Tuning a nanobody against a UPF0235 protein

Our target was the UPF0235 protein UR78_C0002G0031, and the sequence used may represent one domain of it: MRIYIKVIPRSSKNEIVKISEGEYKVKLTAPPADGEANKMLIEILAKHFDVSKSLVSIIGGKSTRKKLVEILK

Our binder was a nanobody, which began as: QVQLVESGGGLVQAGGSLRLSCAASGATISNFIMTWFRQAPGKEREFVAAVDLIEGTTTYLPSVKGRFTISRDNAKNTVYLQMSSLKPEDTAVYYCGGVDLDDDSDDGSFIYWGQGTQVTVSS

Predicted complex (target, then binder):
Amino acid sequence: MRIYIKVIPRSSKNEIVKISEGEYKVKLTAPPADGEANKMLIEILAKHFDVSKSLVSIIGGKSTRKKLVEILK
Amino acid sequence: QVQLVESGGGLVQAGGSLRLSCAASGATISNFIMTWFRQAPGKEREFVAAVDLIEGTTTYLPSVKGRFTISRDNAKNTVYLQMSSLKPEDTAVYYCGGVDLDDDSDDGSFIYWGQGTQVTVSS
């Protein structure tokens, strides 16, 4: 499946909130550096959807706060 | 306010071709992720294709890869889905969606959706 994510970096805690079908807001404690925030996003989404991290990939918006994410299986 | 309008749908025989258009107004799409989804009656909405208009990268649903091509015309502020080798299972309402990668001002929904265009492939 594919979902849209809006990332809020440097938050006090990690949190995922569904806005509407296929649309999520994700608060991350990681700094806004692309590599760290993206790694944490993948981990949080994998746990939320109960899949392996290897099944989660950012397929659009890798360097921006709004992203298109693919979740296999 | 950003609006997306799909066109180009219709009835076509299996093996045929159609080109869908998604025309945007209210913003320039040069910094958008643009996507095509489809939905057949009684089924969940299915991803078809996407383009990240900043990076230029494209992705496709595996079952349409090699048959469908997503492209853009910046002068017309429009994204296309060229569909070829159409099959009856491609029958659906096709929607375009857009996310403005430069706009971070909104707390609510951040996806713009079109109203959809019907594609019907007869055997």

Residues are numbered sequentially along each chain, with no antibody scheme. The site lay mostly on the target's strands, taking in R2, Y4 to K6, E23 to K25, I59, G60 and K66 to L68, along with the loop from G61 to R65. Every structure and outcome here was computed, and none was confirmed by experiment. Each variant was built on the best design so far, which I'll call the parent.

We began with D52A in CDR2 and G108T in CDR3. Binder D52 hydrogen-bonded to the backbone of target G61, while G108 only grazed target I19 and E23. With both substitutions, predicted affinity fell. No reliable pose emerged. Alanine cannot make that side-chain hydrogen bond, but either change could have been responsible.

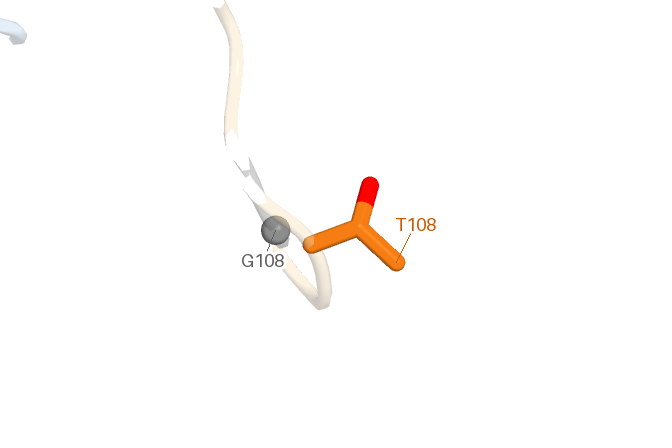
G108T is shown with the old residue gray and the new one orange, and no target residue, blue in other close-ups, is near enough to be drawn. Here and below, any dashes link polar atoms that lie close in one sampled model; the text goes by what most predictions agree on, which may be fewer bonds.

Next came L101Y and F110L in CDR3. Binder L101 lay against target G61, T64 and K66, and F110 nestled among target Y4, I5, K6, I19, E23 and K66, its backbone bonded to E23. This variant's modelled affinity was far lower than the parent's. Its placement was uncertain, and the paired changes left the cause open.

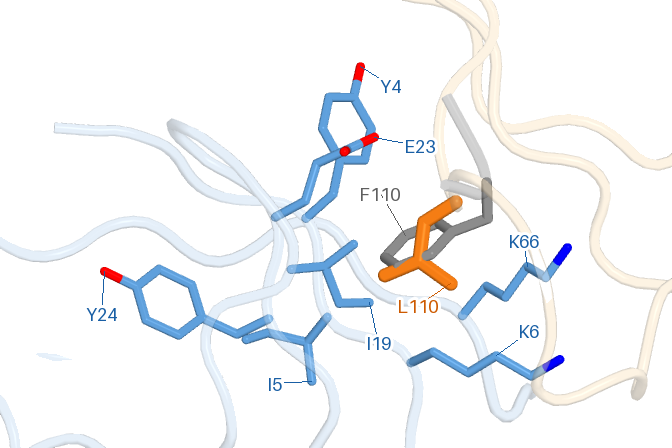
F110L is shown with target Y4, I5, K6, I19, E23, Y24 and K66.

As for F110K, which replaced that same well-surrounded ring, the binder was predicted to end up binding far worse. It could not be placed with confidence. A flexible, charged chain was probably a poor replacement for a ring lying between two target lysines.

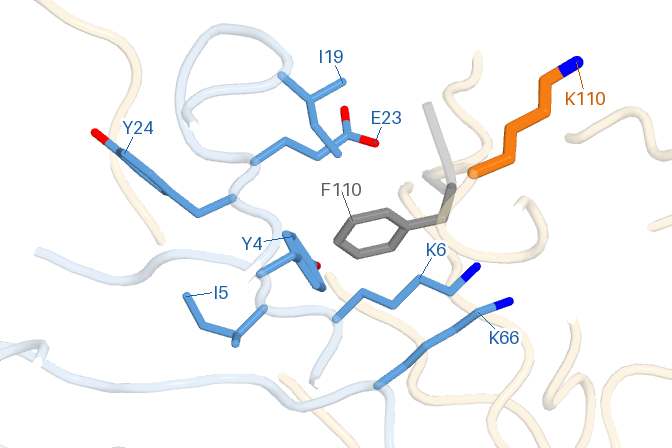
F110K, laid onto the parent's pose, is shown with target residues including Y4, K6, E23 and K66.

Another variant combined F110D with I33E in CDR1, where the isoleucine rested on target G60, K67 and L68. When the binder carried both, its computed affinity dropped sharply. There was no trustworthy pose, though putting charges into two hydrophobic contacts plausibly sacrificed packing.

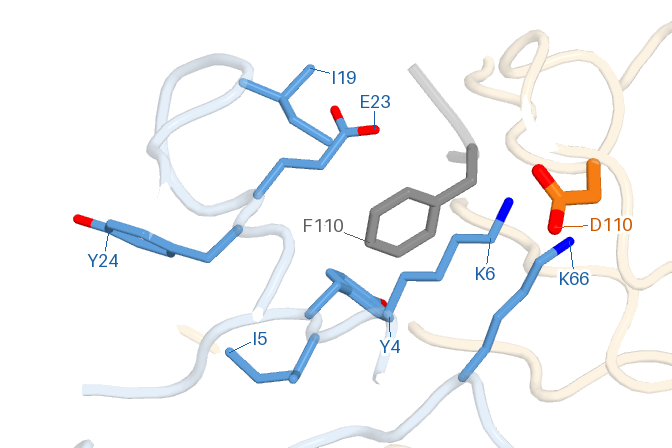
F110D, laid onto the parent's pose, is shown with target residues including Y4, K6, E23 and K66.

G97S and D104E followed, both in CDR3. Binder G97 had no steady partner, and D104 formed a salt bridge with target R65. Predicted affinity seemed about the same as the parent's. S97 gained a hydrogen bond to target Y4, and E104 kept the salt bridge, suggesting either acid could serve. The pair was not kept.

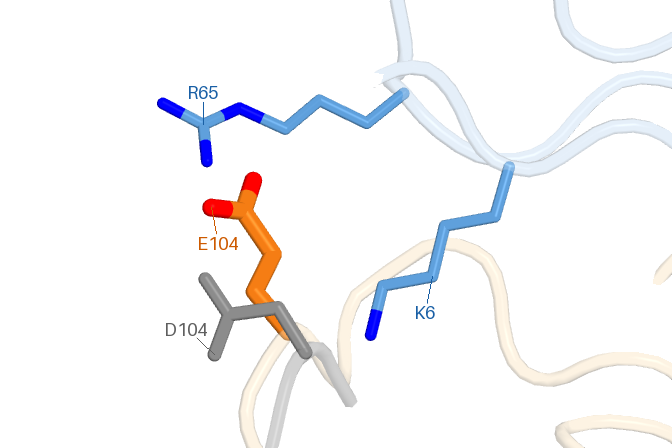
D104E is shown with target K6 and R65.

D103L changed a CDR3 residue whose backbone hydrogen-bonded to target K66. The binder ended up with weaker predicted binding and no dependable pose. Leucine has the same backbone groups, so perhaps the aspartate had helped shape the loop or complemented the nearby positive charge.

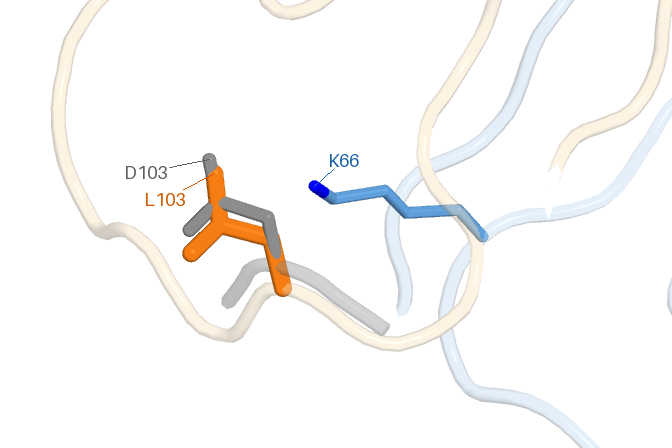
D103L is shown with target K66.

Then M34I in CDR1 was paired with G97S. Neither original residue made steady contact with the target. With these two, predicted affinity rose greatly, and the variant became the parent. S97 again hydrogen-bonded to target Y4, framework F37 lost its contact with that tyrosine, and I34 had no lasting target contact. I34 may have helped from within the nanobody, but neither substitution was tested alone, so the credit belongs to the pair.

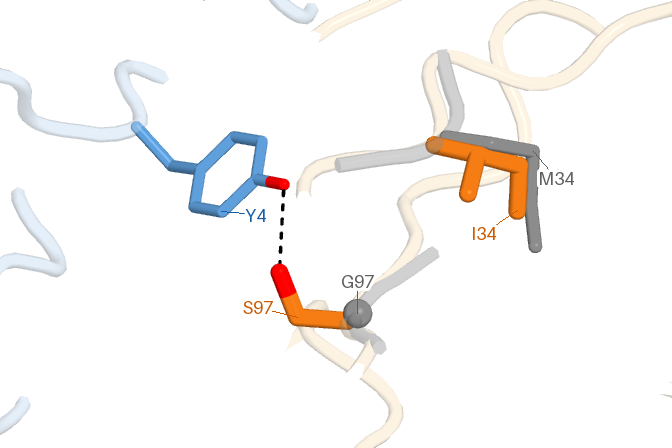
G97S and M34I are shown with target Y4.

S109M replaced a CDR3 serine that hydrogen-bonded to target E23. Modelled affinity came out lower than the parent's. Methionine lay against target Y4, E23 and K66, but the serine's bond was gone, and binder F110 lost its backbone bond to E23 and its contact with target Y24. The added bulk likely disturbed its neighbour.

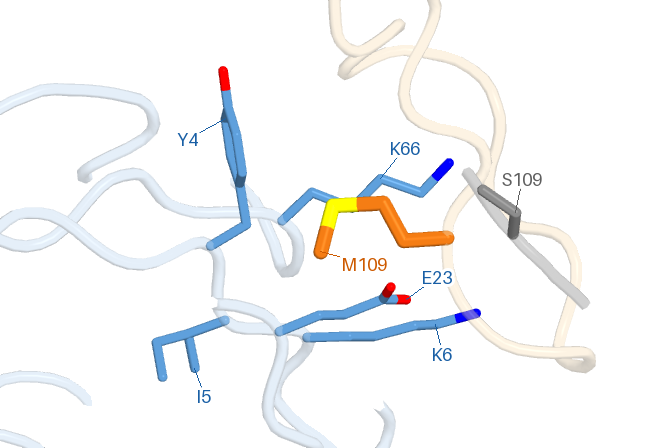
S109M is shown with target Y4, I5, K6, E23 and K66, the parent laid onto the new pose.

As for D102L, at a CDR3 position with no steady target contact, the binder was predicted to bind better, and the substitution was carried forward. L102 merely brushed target T64, while binder D104 gained a backbone hydrogen bond to target K6. So light a touch hardly explains the gain; the loop may have settled more favorably.

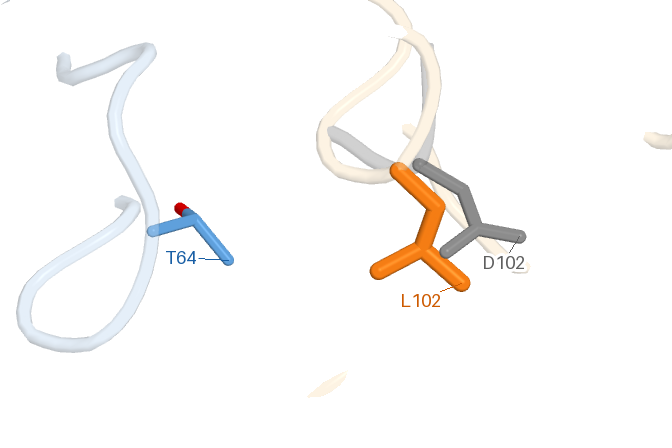
D102L is shown with target T64.

T59R altered a CDR2 threonine that leaned on target I59. With arginine there, computed affinity rose, giving us a new parent. Binder R59 kept that contact and added a salt bridge to target E70. Its length apparently let it pack and reach an opposite charge at once.

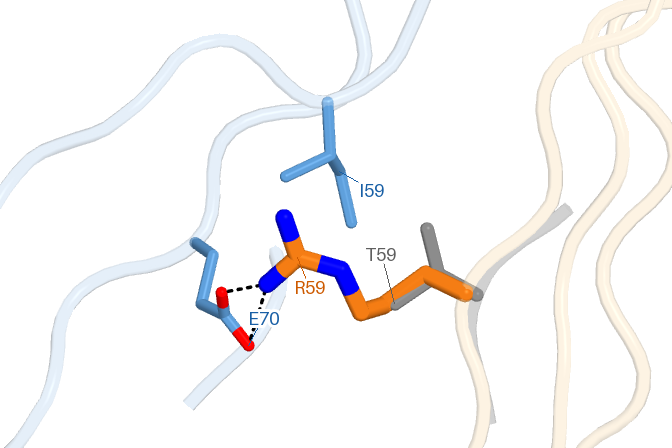
T59R is shown with target I59 and E70.

F110L was then tried alone. In this parent, the ring touched target Y4, I5, K6, E23, Y24, K25 and K66. The variant's predicted affinity was far lower. Leucine kept the backbone bond to E23 but packed only against Y4 and E23. Binder D106 lost its backbone bond to target K6 and its salt bridge to K66, and D107 its bond to target K25, although S105 gained one to K6. The ring probably filled a space that leucine could not, consistent with the lysine and aspartate variants.

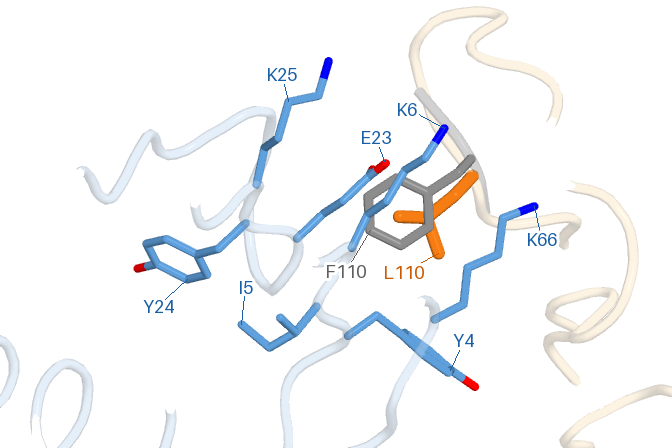
F110L is shown with target Y4, I5, K6, E23, Y24, K25 and K66.

D107S changed the CDR3 residue whose backbone bonded to target K25. The binder ended up binding about as well as before, by prediction, and the parent stayed. Serine made the same backbone bond, so the side chain seemed to matter little.

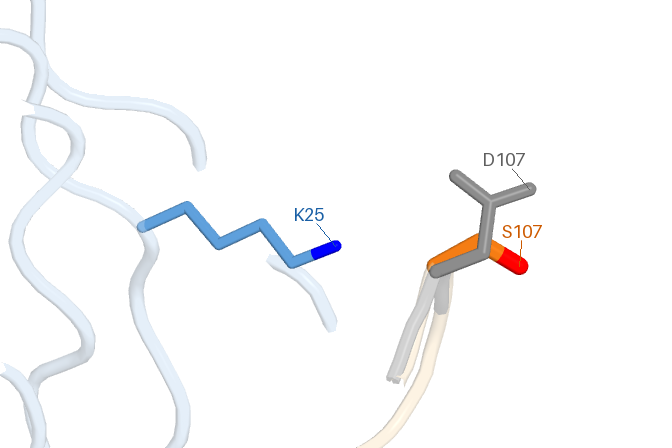
D107S is shown with target K25.

D100W, also in CDR3, replaced a residue with a backbone bond to target K66. When the binder carried tryptophan, expected affinity fell. That bond survived and binder S105 gained one to target K6, but D104 and I111 lost their backbone bonds to target K6 and E23, and D106 its salt bridge to K66. The large ring may have shifted the loop.

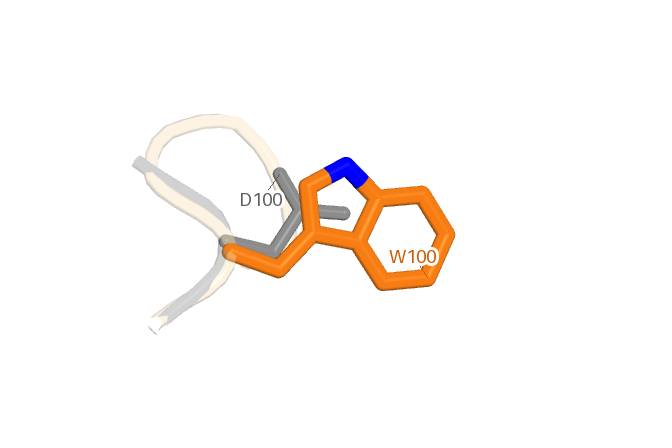
D100W is shown with no target residue close enough to be drawn.

D52H took us back to CDR2, where the aspartate sat against target G60 and bonded to the backbone of G61. Modelled affinity was far below the parent's. Histidine touched G61 and hydrogen-bonded to target T64, and binder E55 also reached G61. However, binder I33 exchanged target G60 for Y4, R59 lost its salt bridge, and D104 lost its bond to target K6. The ring seemingly forced a rearrangement that the new contacts could not repay.

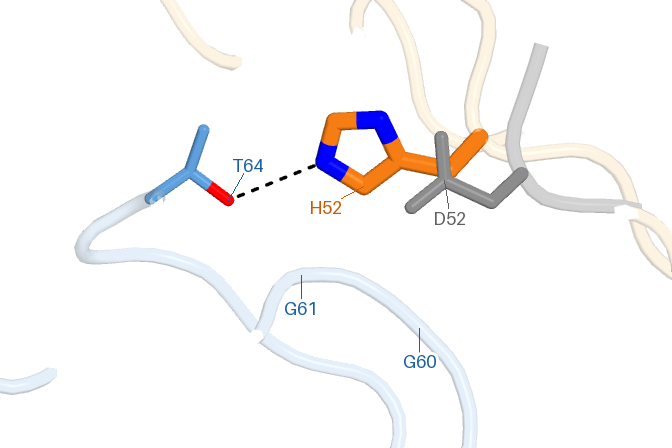
D52H is shown with target G60, G61 and T64.

As for D52E with S109E, which replaced the hydrogen-bond partners of target G61 and E23, predicted binding ended up far worse. The pose was too uncertain to read. E52 may have been too long, or E109 may have repelled target E23; this variant could not separate the two.

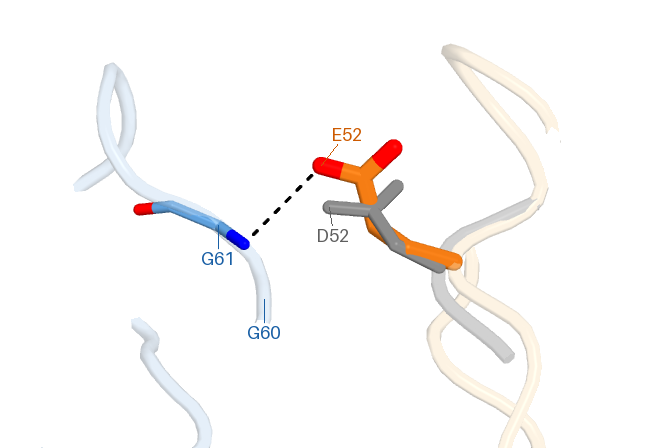
D52E is shown with target G60 and G61.

D104R reversed the charge of a CDR3 residue whose backbone bonded to target K6. With it, computed affinity fell. The arginine sat near the likewise positive target R65. Binder D106 lost bonds to target K6 and K66, and D107 to K25, though D103 gained a salt bridge to K66. Repulsion is a likely cause, and fits the earlier tolerance of glutamate.

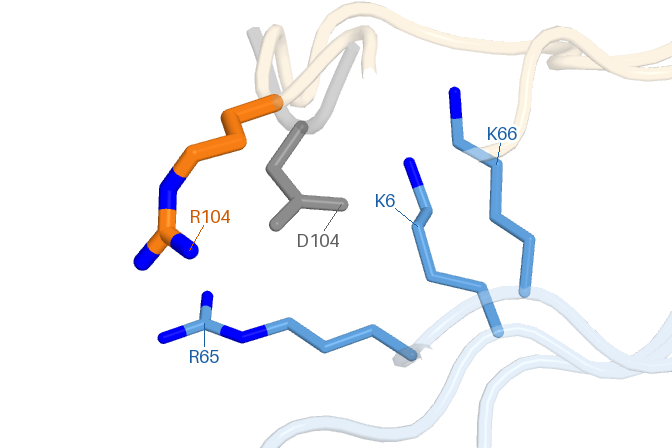
D104R is shown with target K6, R65 and K66.

I111Y changed a CDR3 isoleucine that lay against target Y4 and E23, its backbone bonded to E23. Predicted affinity was much lower than the parent's. Tyrosine still touched both, but made a hydrogen bond to the backbone of target E21 in place of the one to E23. Binder D106 and D107 lost their links to target K66 and K25, suggesting that the larger residue displaced the loop.

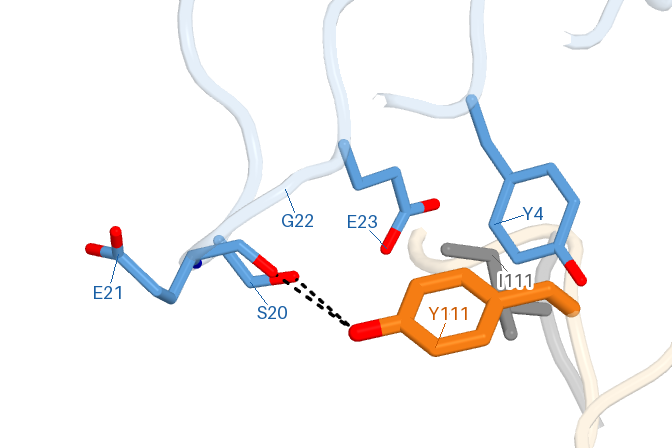
I111Y is shown with target Y4, S20, E21, G22 and E23.

T35S trimmed a CDR1 threonine that hydrogen-bonded to target Y4. The binder was predicted to end up binding about as well as before, and the parent was retained. Serine kept the bond, so the hydroxyl probably mattered more than the methyl group.

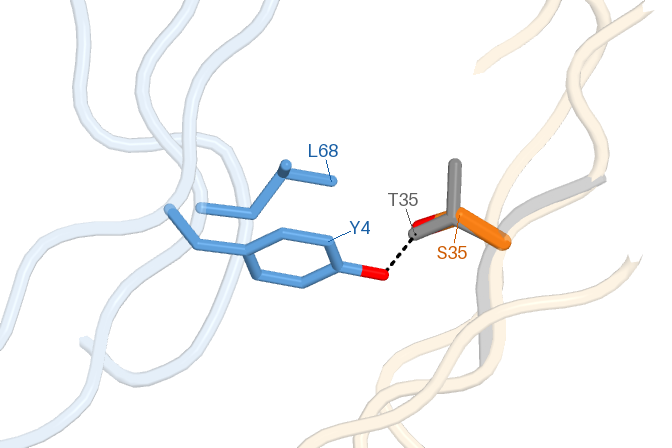
T35S is shown with target Y4 and L68.

The best design overall carried M34I, T59R, G97S and D102L. It had a confidently modelled interface and was predicted to bind far better than the start. Its sequence was: QVQLVESGGGLVQAGGSLRLSCAASGATISNFIITWFRQAPGKEREFVAAVDLIEGTTRYLPSVKGRFTISRDNAKNTVYLQMSSLKPEDTAVYYCSGVDLLDDSDDGSFIYWGQGTQVTVSS

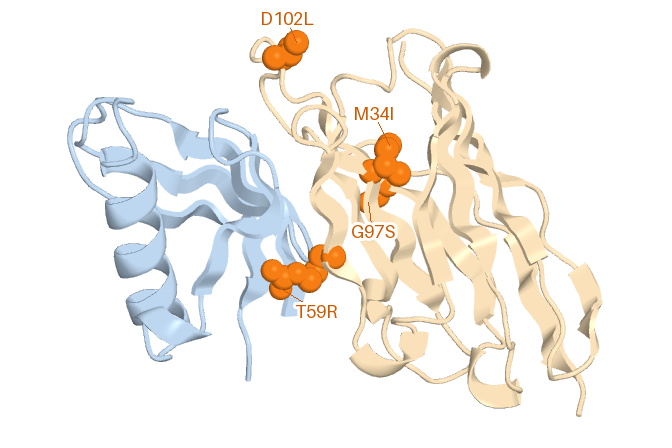
The whole final complex is shown with the target pale blue, the binder pale orange and the side chains that differ from the start as orange spheres.

So what did this target want? The predictions favored a CDR3 anchored by phenylalanine at 110, flanked by a small hydrogen-bonding serine at 109 and isoleucine at 111, with its backbone bonded to target K6, E23, K25 and K66. Around target Y4 they favored hydroxyls at binder positions 35 and 97, the latter together with I34. Elsewhere in the binder, they favored a short aspartate at 52, arginine at 59 to reach target E70, leucine at 102, and acids at 103 and 104 near the target's basic residues. They argued against shrinking or charging position 110, adding bulk at 52, 100, 109 or 111, and placing a positive charge beside target R65.